The starting design was a 65-residue helical minibinder that laid its fourth helix across the strands and adjoining helices of its target, a DUF6883 domain-containing protein from Betaproteobacteria.

Target sequence: MLLPNIERASIDVTKLTGYVLNSTHPEGRHKARVFLSALGVTAADGEWLANTILSSLWKSDALLQNDTNWGAIYRVDMEVVRGHRCAKVRTGWLCTDEMAKLVTCFVIGECNETT

Starting binder sequence: MSEMLKYFLKKLPEVFPDQAEEIKKRAIKAYENQSKKEMAQIIKLLIGRSEELKNVAYDIMFELN

Structure prediction before any mutation:
């Protein structure tokens, strides 16, 4: 199934550039290092990554993780390609009646074998 | 213990000076039990209190099975 409210899905790019892709953030740097080594993606690529994730939602299954009284938390795993590199990216979403908002993303592994 | 959990526990007293020890115990148990549900309840406590710790708590939750 697709992410609930997928047409209204949004990503705060400053969460990407300031945390997930921020190589100097106390905790985000660990994610940033893997995005760099797996995809060559840096904080300068925050808008590209956001747009790529939003596009990929339409091709990816959403799995309910938790249903809470402030929203439903979904996981969407997707393949992200940049140049000759490909990685599996896990994305987390908070979905309410009115919106779907990215709450995290990180690399979980490599895509298919190159052969 | 994961580095993300260590960081989270270290910063909790800055957000919850009176309740930090109780919330730390809950977070440690949630991690040990691999409980997304318990981690989500901790995330609820952070809504409106600390965006930074909320981000870290979501990351911890999505690391769990």
């Amino acid at each position: 199934m697709l992410l609930p409210n997928i047409e209204r899905a949004s990503i705060d790019v400053t969460k990407l550039t300031g945390y997930v892709l921020n190589s100097t953030h106390p905790e985000g740097r660990h994610k940033a290092r893997v995005f760099l080594s797996a995809l060559g993606v840096t904080a300068a690529d925050g808008e590209w990554l956001a747009n790529t994730i939003l596009s990929s939602l339409w091709k990816s299954d959403a799995l309910l993780q938790n249903d809470t009284n402030w929203g439903a938390i979904y996981r969407v795993d997707m393949e992200v390609v940049r140049g000759h590199r490909c990685a599996k990216v896990r994305t987390g979403w908070l979905c309410t009646d009115e919106m779907a908002k990215l709450v995290t993303c990180f690399v979980i592994g490599e895509c298919n074998e190159t052969t | 213990m994961s580095e993300m959990l260590k960081y989270f526990l270290k910063k909790l007293p800055e957000v919850f000076p009176d309740q930090a020890e109780e919330i730390k115990k809950r977070a440690i148990k949630a991690y040990e039990n691999q409980s997304k549900k318990e981690m989500a309840q901790i995330i609820k406590l952070l809504i409106g209190r600390s965006e930074e710790l909320k981000n870290v708590a979501y990351d911890i939750m999505f690391e769990l099975n």

Every structure and outcome here reflects a model's prediction of the interface, and none was measured in a laboratory.

On the binder's helix 4, Y58, M61 and F62 rested on the target's strands around I73. Binder N55 hydrogen-bonded to target K15, while binder D59 engaged target Y19, K31 and T104. At the edges, binder K44 and I47 leaned on the target's loop residue W70, and binder Y7 met target P26 and E27. This design was the first reference, meaning the running best from which each new design was made and against which it was judged.

## Design 1: positions 7, 59 and 61

The swaps Y7->N/D59->V/M61->L were predicted to weaken binding greatly. The model could not place the variant reliably, so only the old contacts offered clues. Valine could not reproduce D59's salt bridge to target K31 or its hydrogen bonds to target Y19 and T104. That was a plausible cause, but the binder also lost the Y7 ring and changed the side chain facing target N66 and I73.

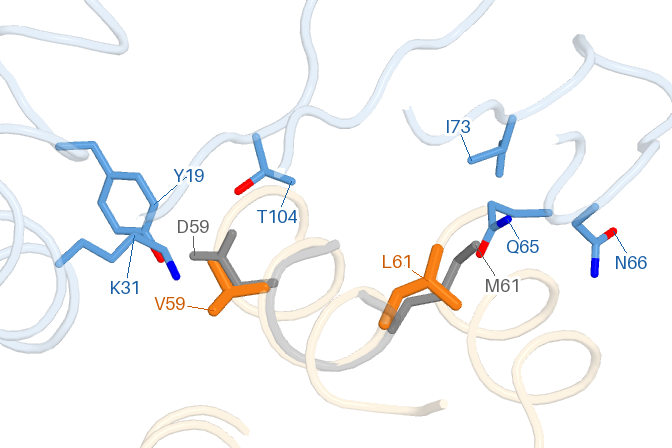
D59->V/M61->L laid onto the reference pose near target Y19, K31, N66, I73 and T104, with old side chains gray, new ones orange and target residues blue. Dashes in these pictures mark polar contacts in a single prediction; the text follows the consensus of the predictions, so the two can differ.

## Design 2: positions 3, 47 and 58

E3->D/I47->F/Y58->A underperformed badly in silico, and no dependable binding arrangement emerged. Alanine removed the ring that had covered target I73 and V103, while phenylalanine added bulk to the binder loop beside target W70. Binder E3 had only grazed target E27. Lost packing or crowding could each have contributed.

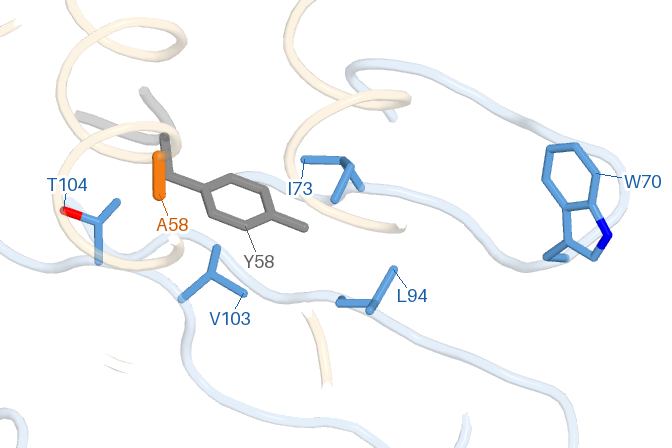
Y58->A with target W70, I73, L94, V103 and T104.

## Design 3: position 37

K37->Q left predicted binding essentially unchanged and was not kept. Both side chains on helix 3 merely brushed target N66, suggesting that the lysine's positive charge did little there.

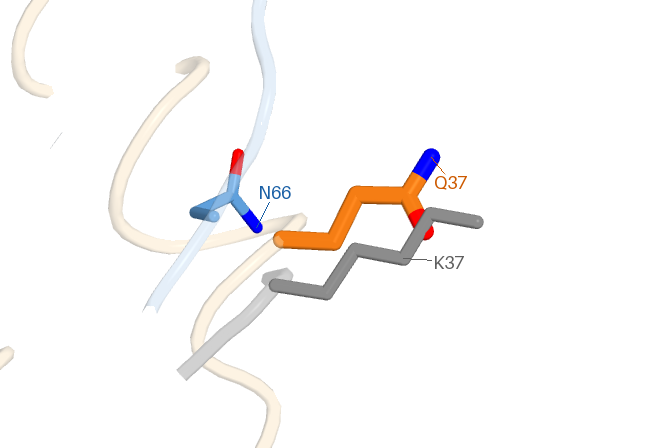
K37->Q beside target N66.

## Design 4: position 52

The predicted effect of E52->Q was neutral, so the reference stood. This helix 4 position hardly reached target H25 as either an acid or an amide, and removing the charge at nearly constant size brought no evident benefit.

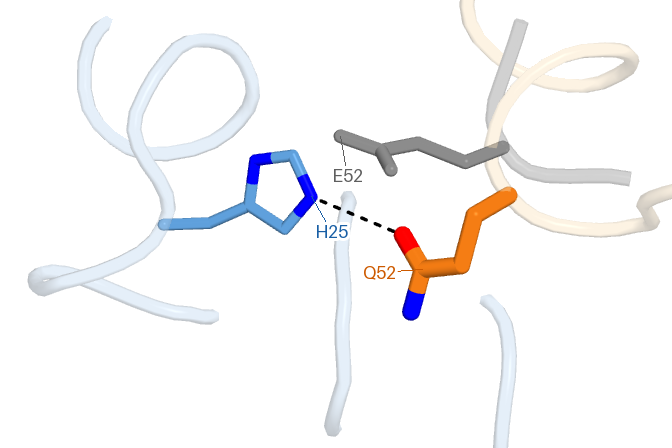
E52->Q beside target H25.

## Design 5: positions 3 and 62

With E3->I/F62->N, the design was far less likely to bind, by the model, and had no trustworthy pose. Binder F62 had nestled into a broad strand surface including target I73, Y74, R75, G92, T104 and F106. Small, polar asparagine would cover it poorly. Since binder E3 was peripheral, the missing ring was the likelier cause, though it was not tested alone.

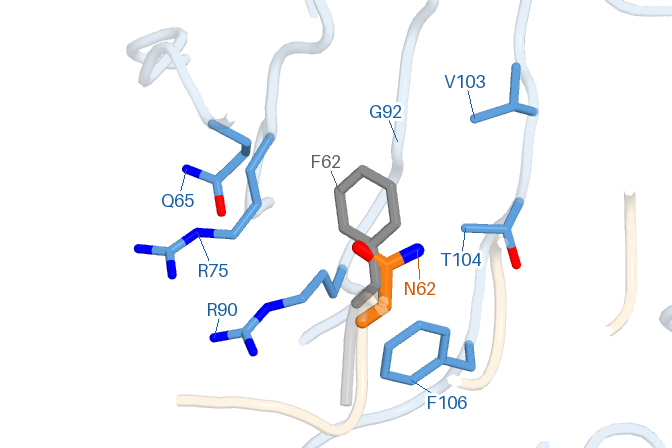
F62->N laid onto the reference pose, with target R75, G92, T104 and F106.

## Design 6: positions 40, 58 and 59

A40->S/Y58->F/D59->V had a strongly negative predicted effect, leaving the binder's placement uncertain. The first swap added a hydroxyl near target N66, and the second removed one from the ring lying on target I73 and V103. The third again stripped away the carboxylate that had engaged target Y19, K31 and T104, making it the chemically most drastic of the three.

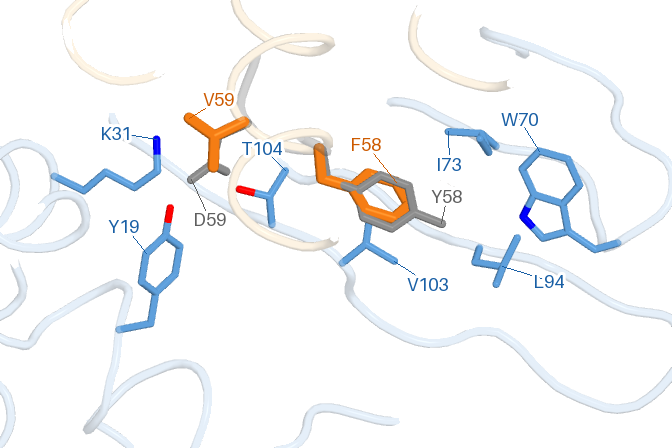
Y58->F/D59->V laid onto the reference pose, with target Y19, K31, I73, V103 and T104.

## Design 7: position 37

K37->Y was level with the reference by the score and was set aside. Like lysine and glutamine, tyrosine only skimmed target N66. A large ring apparently offered nothing where it had little surface to rest on.

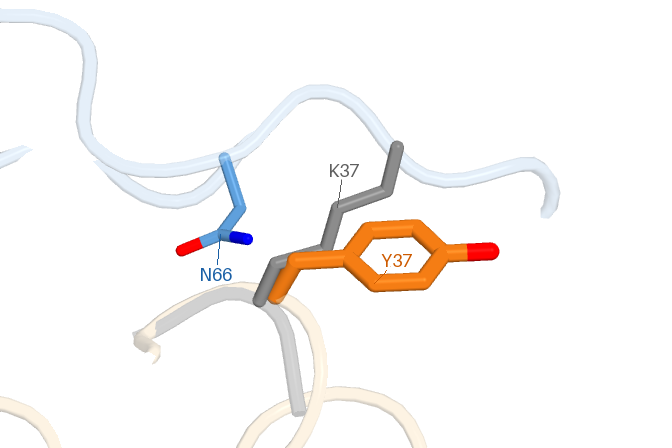
K37->Y beside target N66.

## Design 8: positions 40, 58 and 64

A40->S/Y58->F/L64->F outperformed the start in silico and became the reference. On helix 3, S40 turned a glancing approach to target N66 into a hydrogen bond. Binder F58 stayed on target I73 and V103 and also reached W70, while binder F62 traded target Q65 for V103. Position 64, in the binder's tail, had no lasting contact before or after.

No single swap could be credited. However, design 6 shared the first two, which pointed to D59->V as the probable source of that earlier loss.

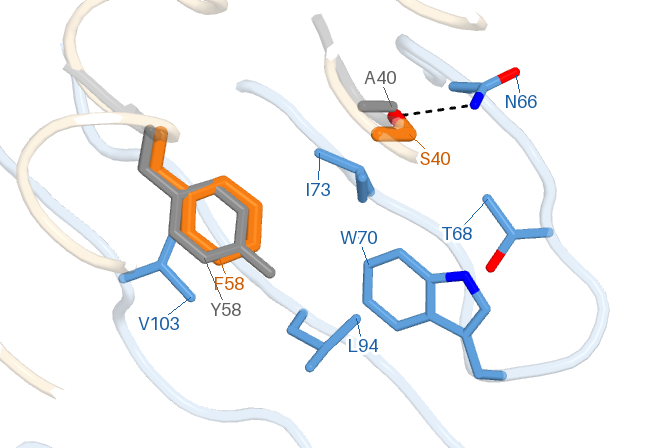
A40->S/Y58->F with target N66, W70, I73 and V103.

## Design 9: position 52

E52->L was predicted to strengthen binding and was carried forward. Leucine, like glutamate, scarcely met target H25, but binder V56, one helical turn away, now lay against target E27. Charge removal alone seemed insufficient, since glutamine had made no difference. A subtle shift of the helix was possible, but the contacts at position 52 did not explain the gain.

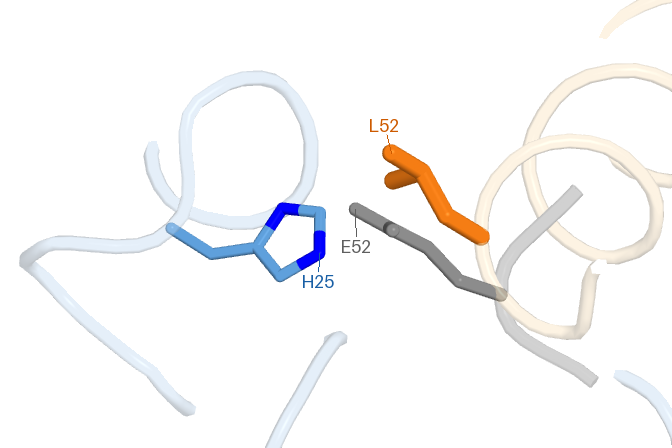
E52->L beside target H25.

## Design 10: positions 40, 58 and 59

S40->Y/F58->V/D59->Y was far inferior by the score, and the binder sat differently. Y40 lost serine's hydrogen bond to target N66, and V58 left target I73 and V103 for W70. Y59 abandoned aspartate's polar network and lay against target W70, L94, K101 and V103. These new contacts evidently did not compensate for disturbing three interface positions together.

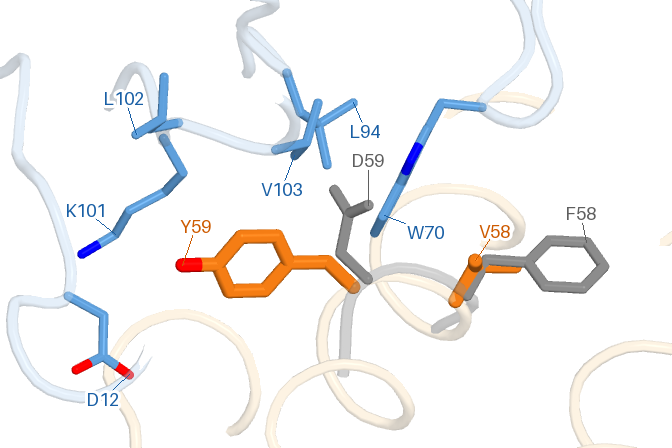
F58->V/D59->Y, with the old binder laid onto the new pose near target W70, L94, K101 and V103.

## Design 11: position 61

The predicted effect of M61->F was positive, and this design became the reference. In the previous reference, methionine had rested only on target I73, whereas phenylalanine spanned target Q65, N66 and I73. Elsewhere, binder N55 regained its hydrogen bond to target K15, and binder E63 lost touch with target F106. As a lone swap, it earned the credit, probably because a broad, rigid ring covered the strands more fully than a flexible chain.

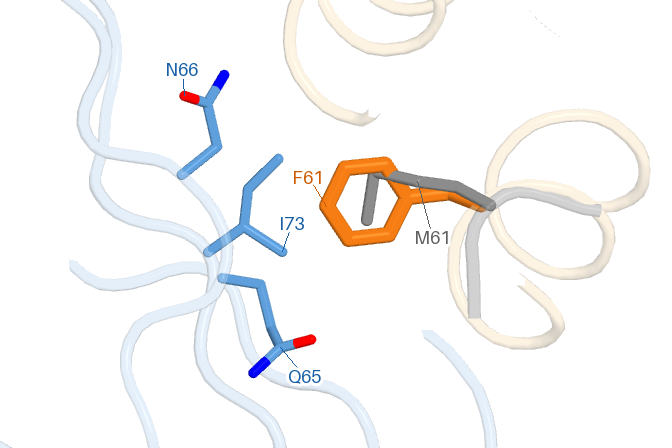
M61->F with target Q65, N66 and I73.

## Design 12: positions 51 and 62

E51->N/F62->Y was about as likely to bind as the reference, by the model, and was not adopted. Binder position 51 lost its faint contact with target K15. Y62 preserved the ring's packing and hydrogen-bonded to the backbone of target Y74 and W93, though a backbone bond to target R90 disappeared. Burying a hydroxyl costs it its bonds to water, which may have offset the new ones.

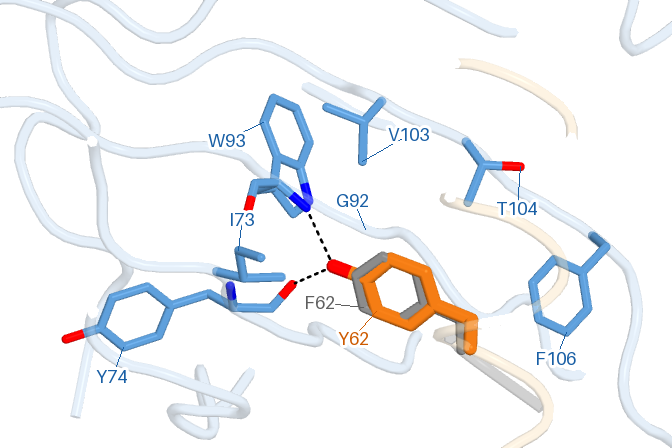
F62->Y with target I73, Y74, G92, W93 and F106.

## Design 13: positions 3 and 61

E3->S/F61->Y performed on a par with the reference in silico, and neither swap was retained. S3 barely reached target E27, as before. Y61 stayed on target Q65 and I73 and hydrogen-bonded to target N66. Meanwhile, binder N55 lost its bond to target K15 and binder F58 slipped off target I73, so gains and losses may have cancelled.

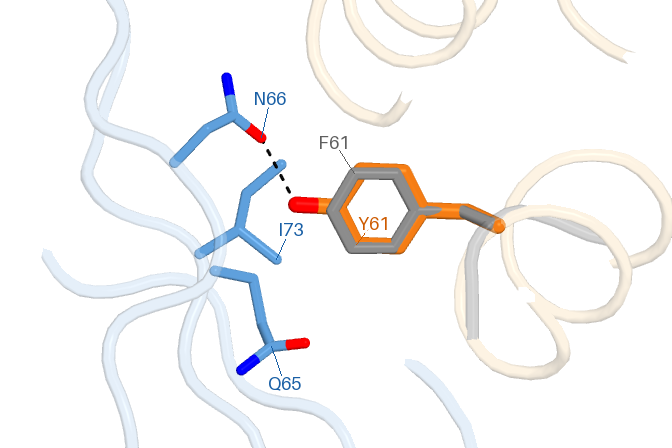
F61->Y with target Q65, N66 and I73.

## Design 14: positions 3 and 52

E3->S/L52->D was superior by the score and became the reference. Marginal contacts turned into hydrogen bonds, from binder S3 to target E27 and from binder D52 to target H25. Binder V56 also settled against target Y19. Short polar side chains may have suited the geometry of this rim. Serine had made no such bond in design 13, so its role seemed to depend on context, and aspartate was never tried alone.

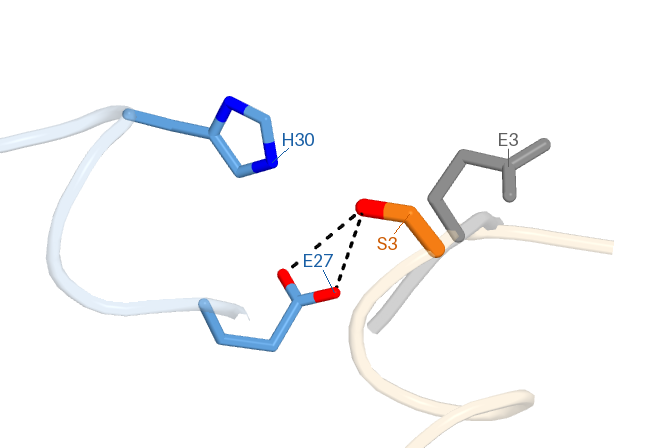
E3->S with target E27 and H30.

## Design 15: position 65

N65->Q had no appreciable predicted effect and was dropped. The binder's last residue made no persistent target contact in either form, so lengthening its side chain presumably changed little.

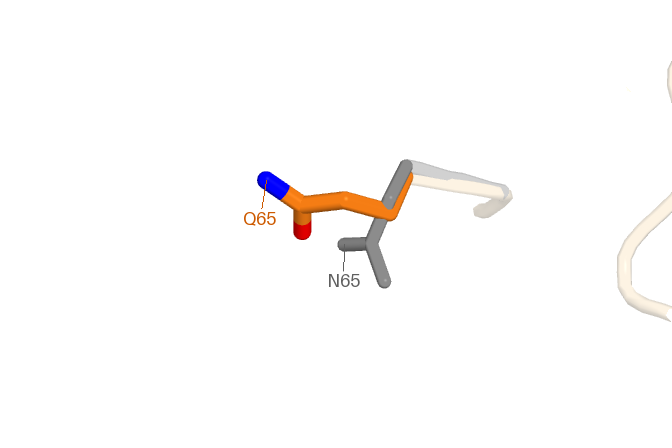
N65->Q on the binder, with no target residue close enough to draw.

## Design 16: position 54

K54->E was predicted neither to strengthen nor to weaken binding, so lysine stayed. The swap relieved a like-charge approach to target K15, and the glutamate grazed target K101. However, binder E51 lost its salt bridge to target K15 and came near the negatively charged target D12. Packing also lapsed between binder I43 and target W70, and between binder F62 and target V103. One repulsion seemed to have been exchanged for another.

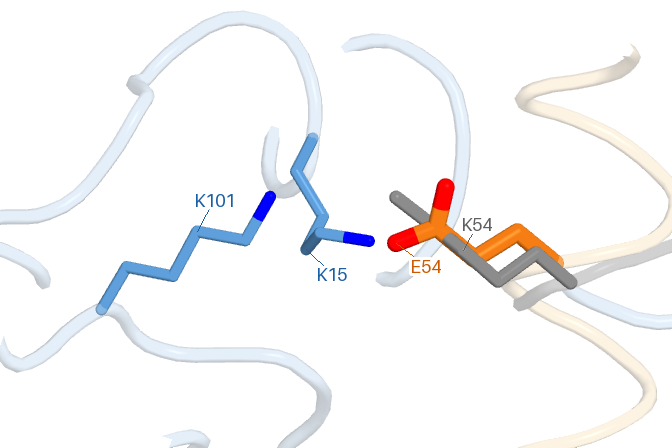
K54->E with target K15 and K101.

## Design 17: position 58

By the score, F58->W roughly tied with the reference, which was kept. Tryptophan held target I73 and V103 and extended to W70 and T104. Binder E63 gained contact with target F106, but binder I43 parted from target W70. The site apparently had room for a larger ring without rewarding it.

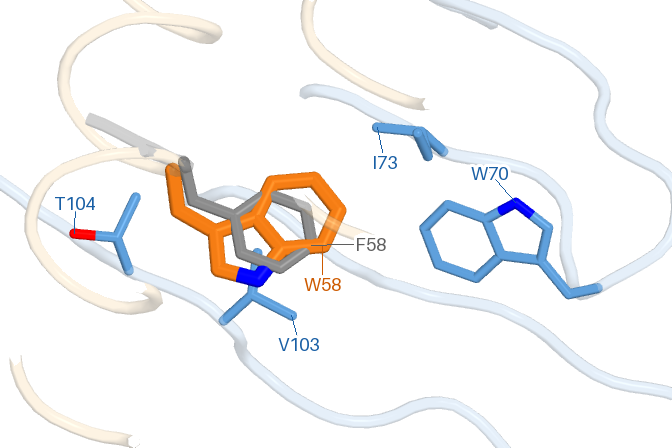
F58->W with target W70, I73, V103 and T104.

## Design 18: positions 40, 52 and 62

S40->P/D52->F/F62->L underperformed by a wide margin in silico. P40 and F52 offered only packing where their predecessors had hydrogen-bonded to target N66 and H25, and proline may also have strained helix 3. L62 still touched target R75, G92 and F106 but no longer reached I73, Y74, V103 or T104. New backbone hydrogen bonds to target N66 and R90 did not rescue the design, and the blame could not be divided among the swaps.

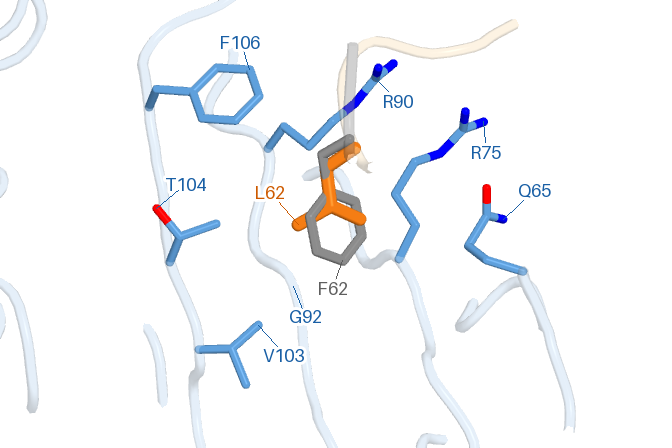
F62->L with target R75, R90, G92, T104 and F106.

## Design 19: position 7

Y7->F made no real difference to predicted binding and was not kept. The ring on helix 1 remained on target P26 and E27 but lost H25, while binder V56 moved from target Y19 to E27. The tyrosine hydroxyl therefore appeared dispensable.

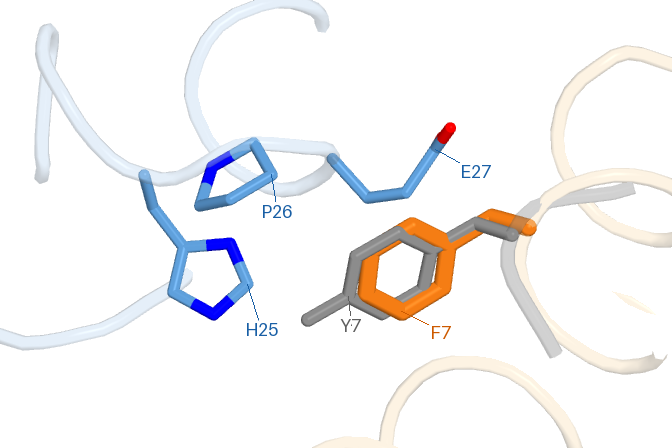
Y7->F with target H25, P26 and E27.

## The best design and what the predictions favored

Design 14 was the best overall, far superior to the start by the score and with a confidently modelled interface. Relative to the start, it carried E3->S/A40->S/E52->D/Y58->F/M61->F/L64->F.

Final binder sequence: MSSMLKYFLKKLPEVFPDQAEEIKKRAIKAYENQSKKEMSQIIKLLIGRSEDLKNVAFDIFFEFN

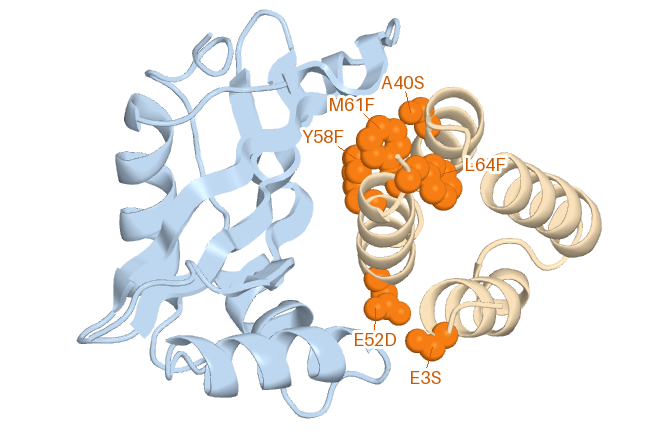
The whole final complex, with the target pale blue, the binder pale orange and side chains that differ from the start as orange spheres.

The predictions favored aromatic side chains at binder positions 58, 61 and 62, lying on the target's strands around I73. Phenylalanine served at all three, with the cleanest evidence at 61. Tryptophan at 58 and designs with tyrosine at 61 or 62 were tolerated without gain. Beside these rings, the predictions favored keeping binder D59, whose carboxylate matched target Y19, K31 and T104.

Around that core, the preferred design used short hydrogen-bonding residues, with binder S3, S40 and D52 facing target E27, N66 and H25 respectively, although leucine at 52 had also improved on glutamate. It retained a ring at binder position 7, binder N55 against target K15, and binder I43, K44 and I47 around target W70. The swaps tried at binder positions 37, 54 and 65 brought no predicted benefit.

The changes to avoid, by the model, were replacing binder D59 with a hydrophobic or aromatic residue, removing the ring at 58 or 62, and putting proline or a bulky residue at 40. Each appeared only alongside other swaps, so its individual cost remained uncertain, but every design containing one was predicted to bind far more weakly.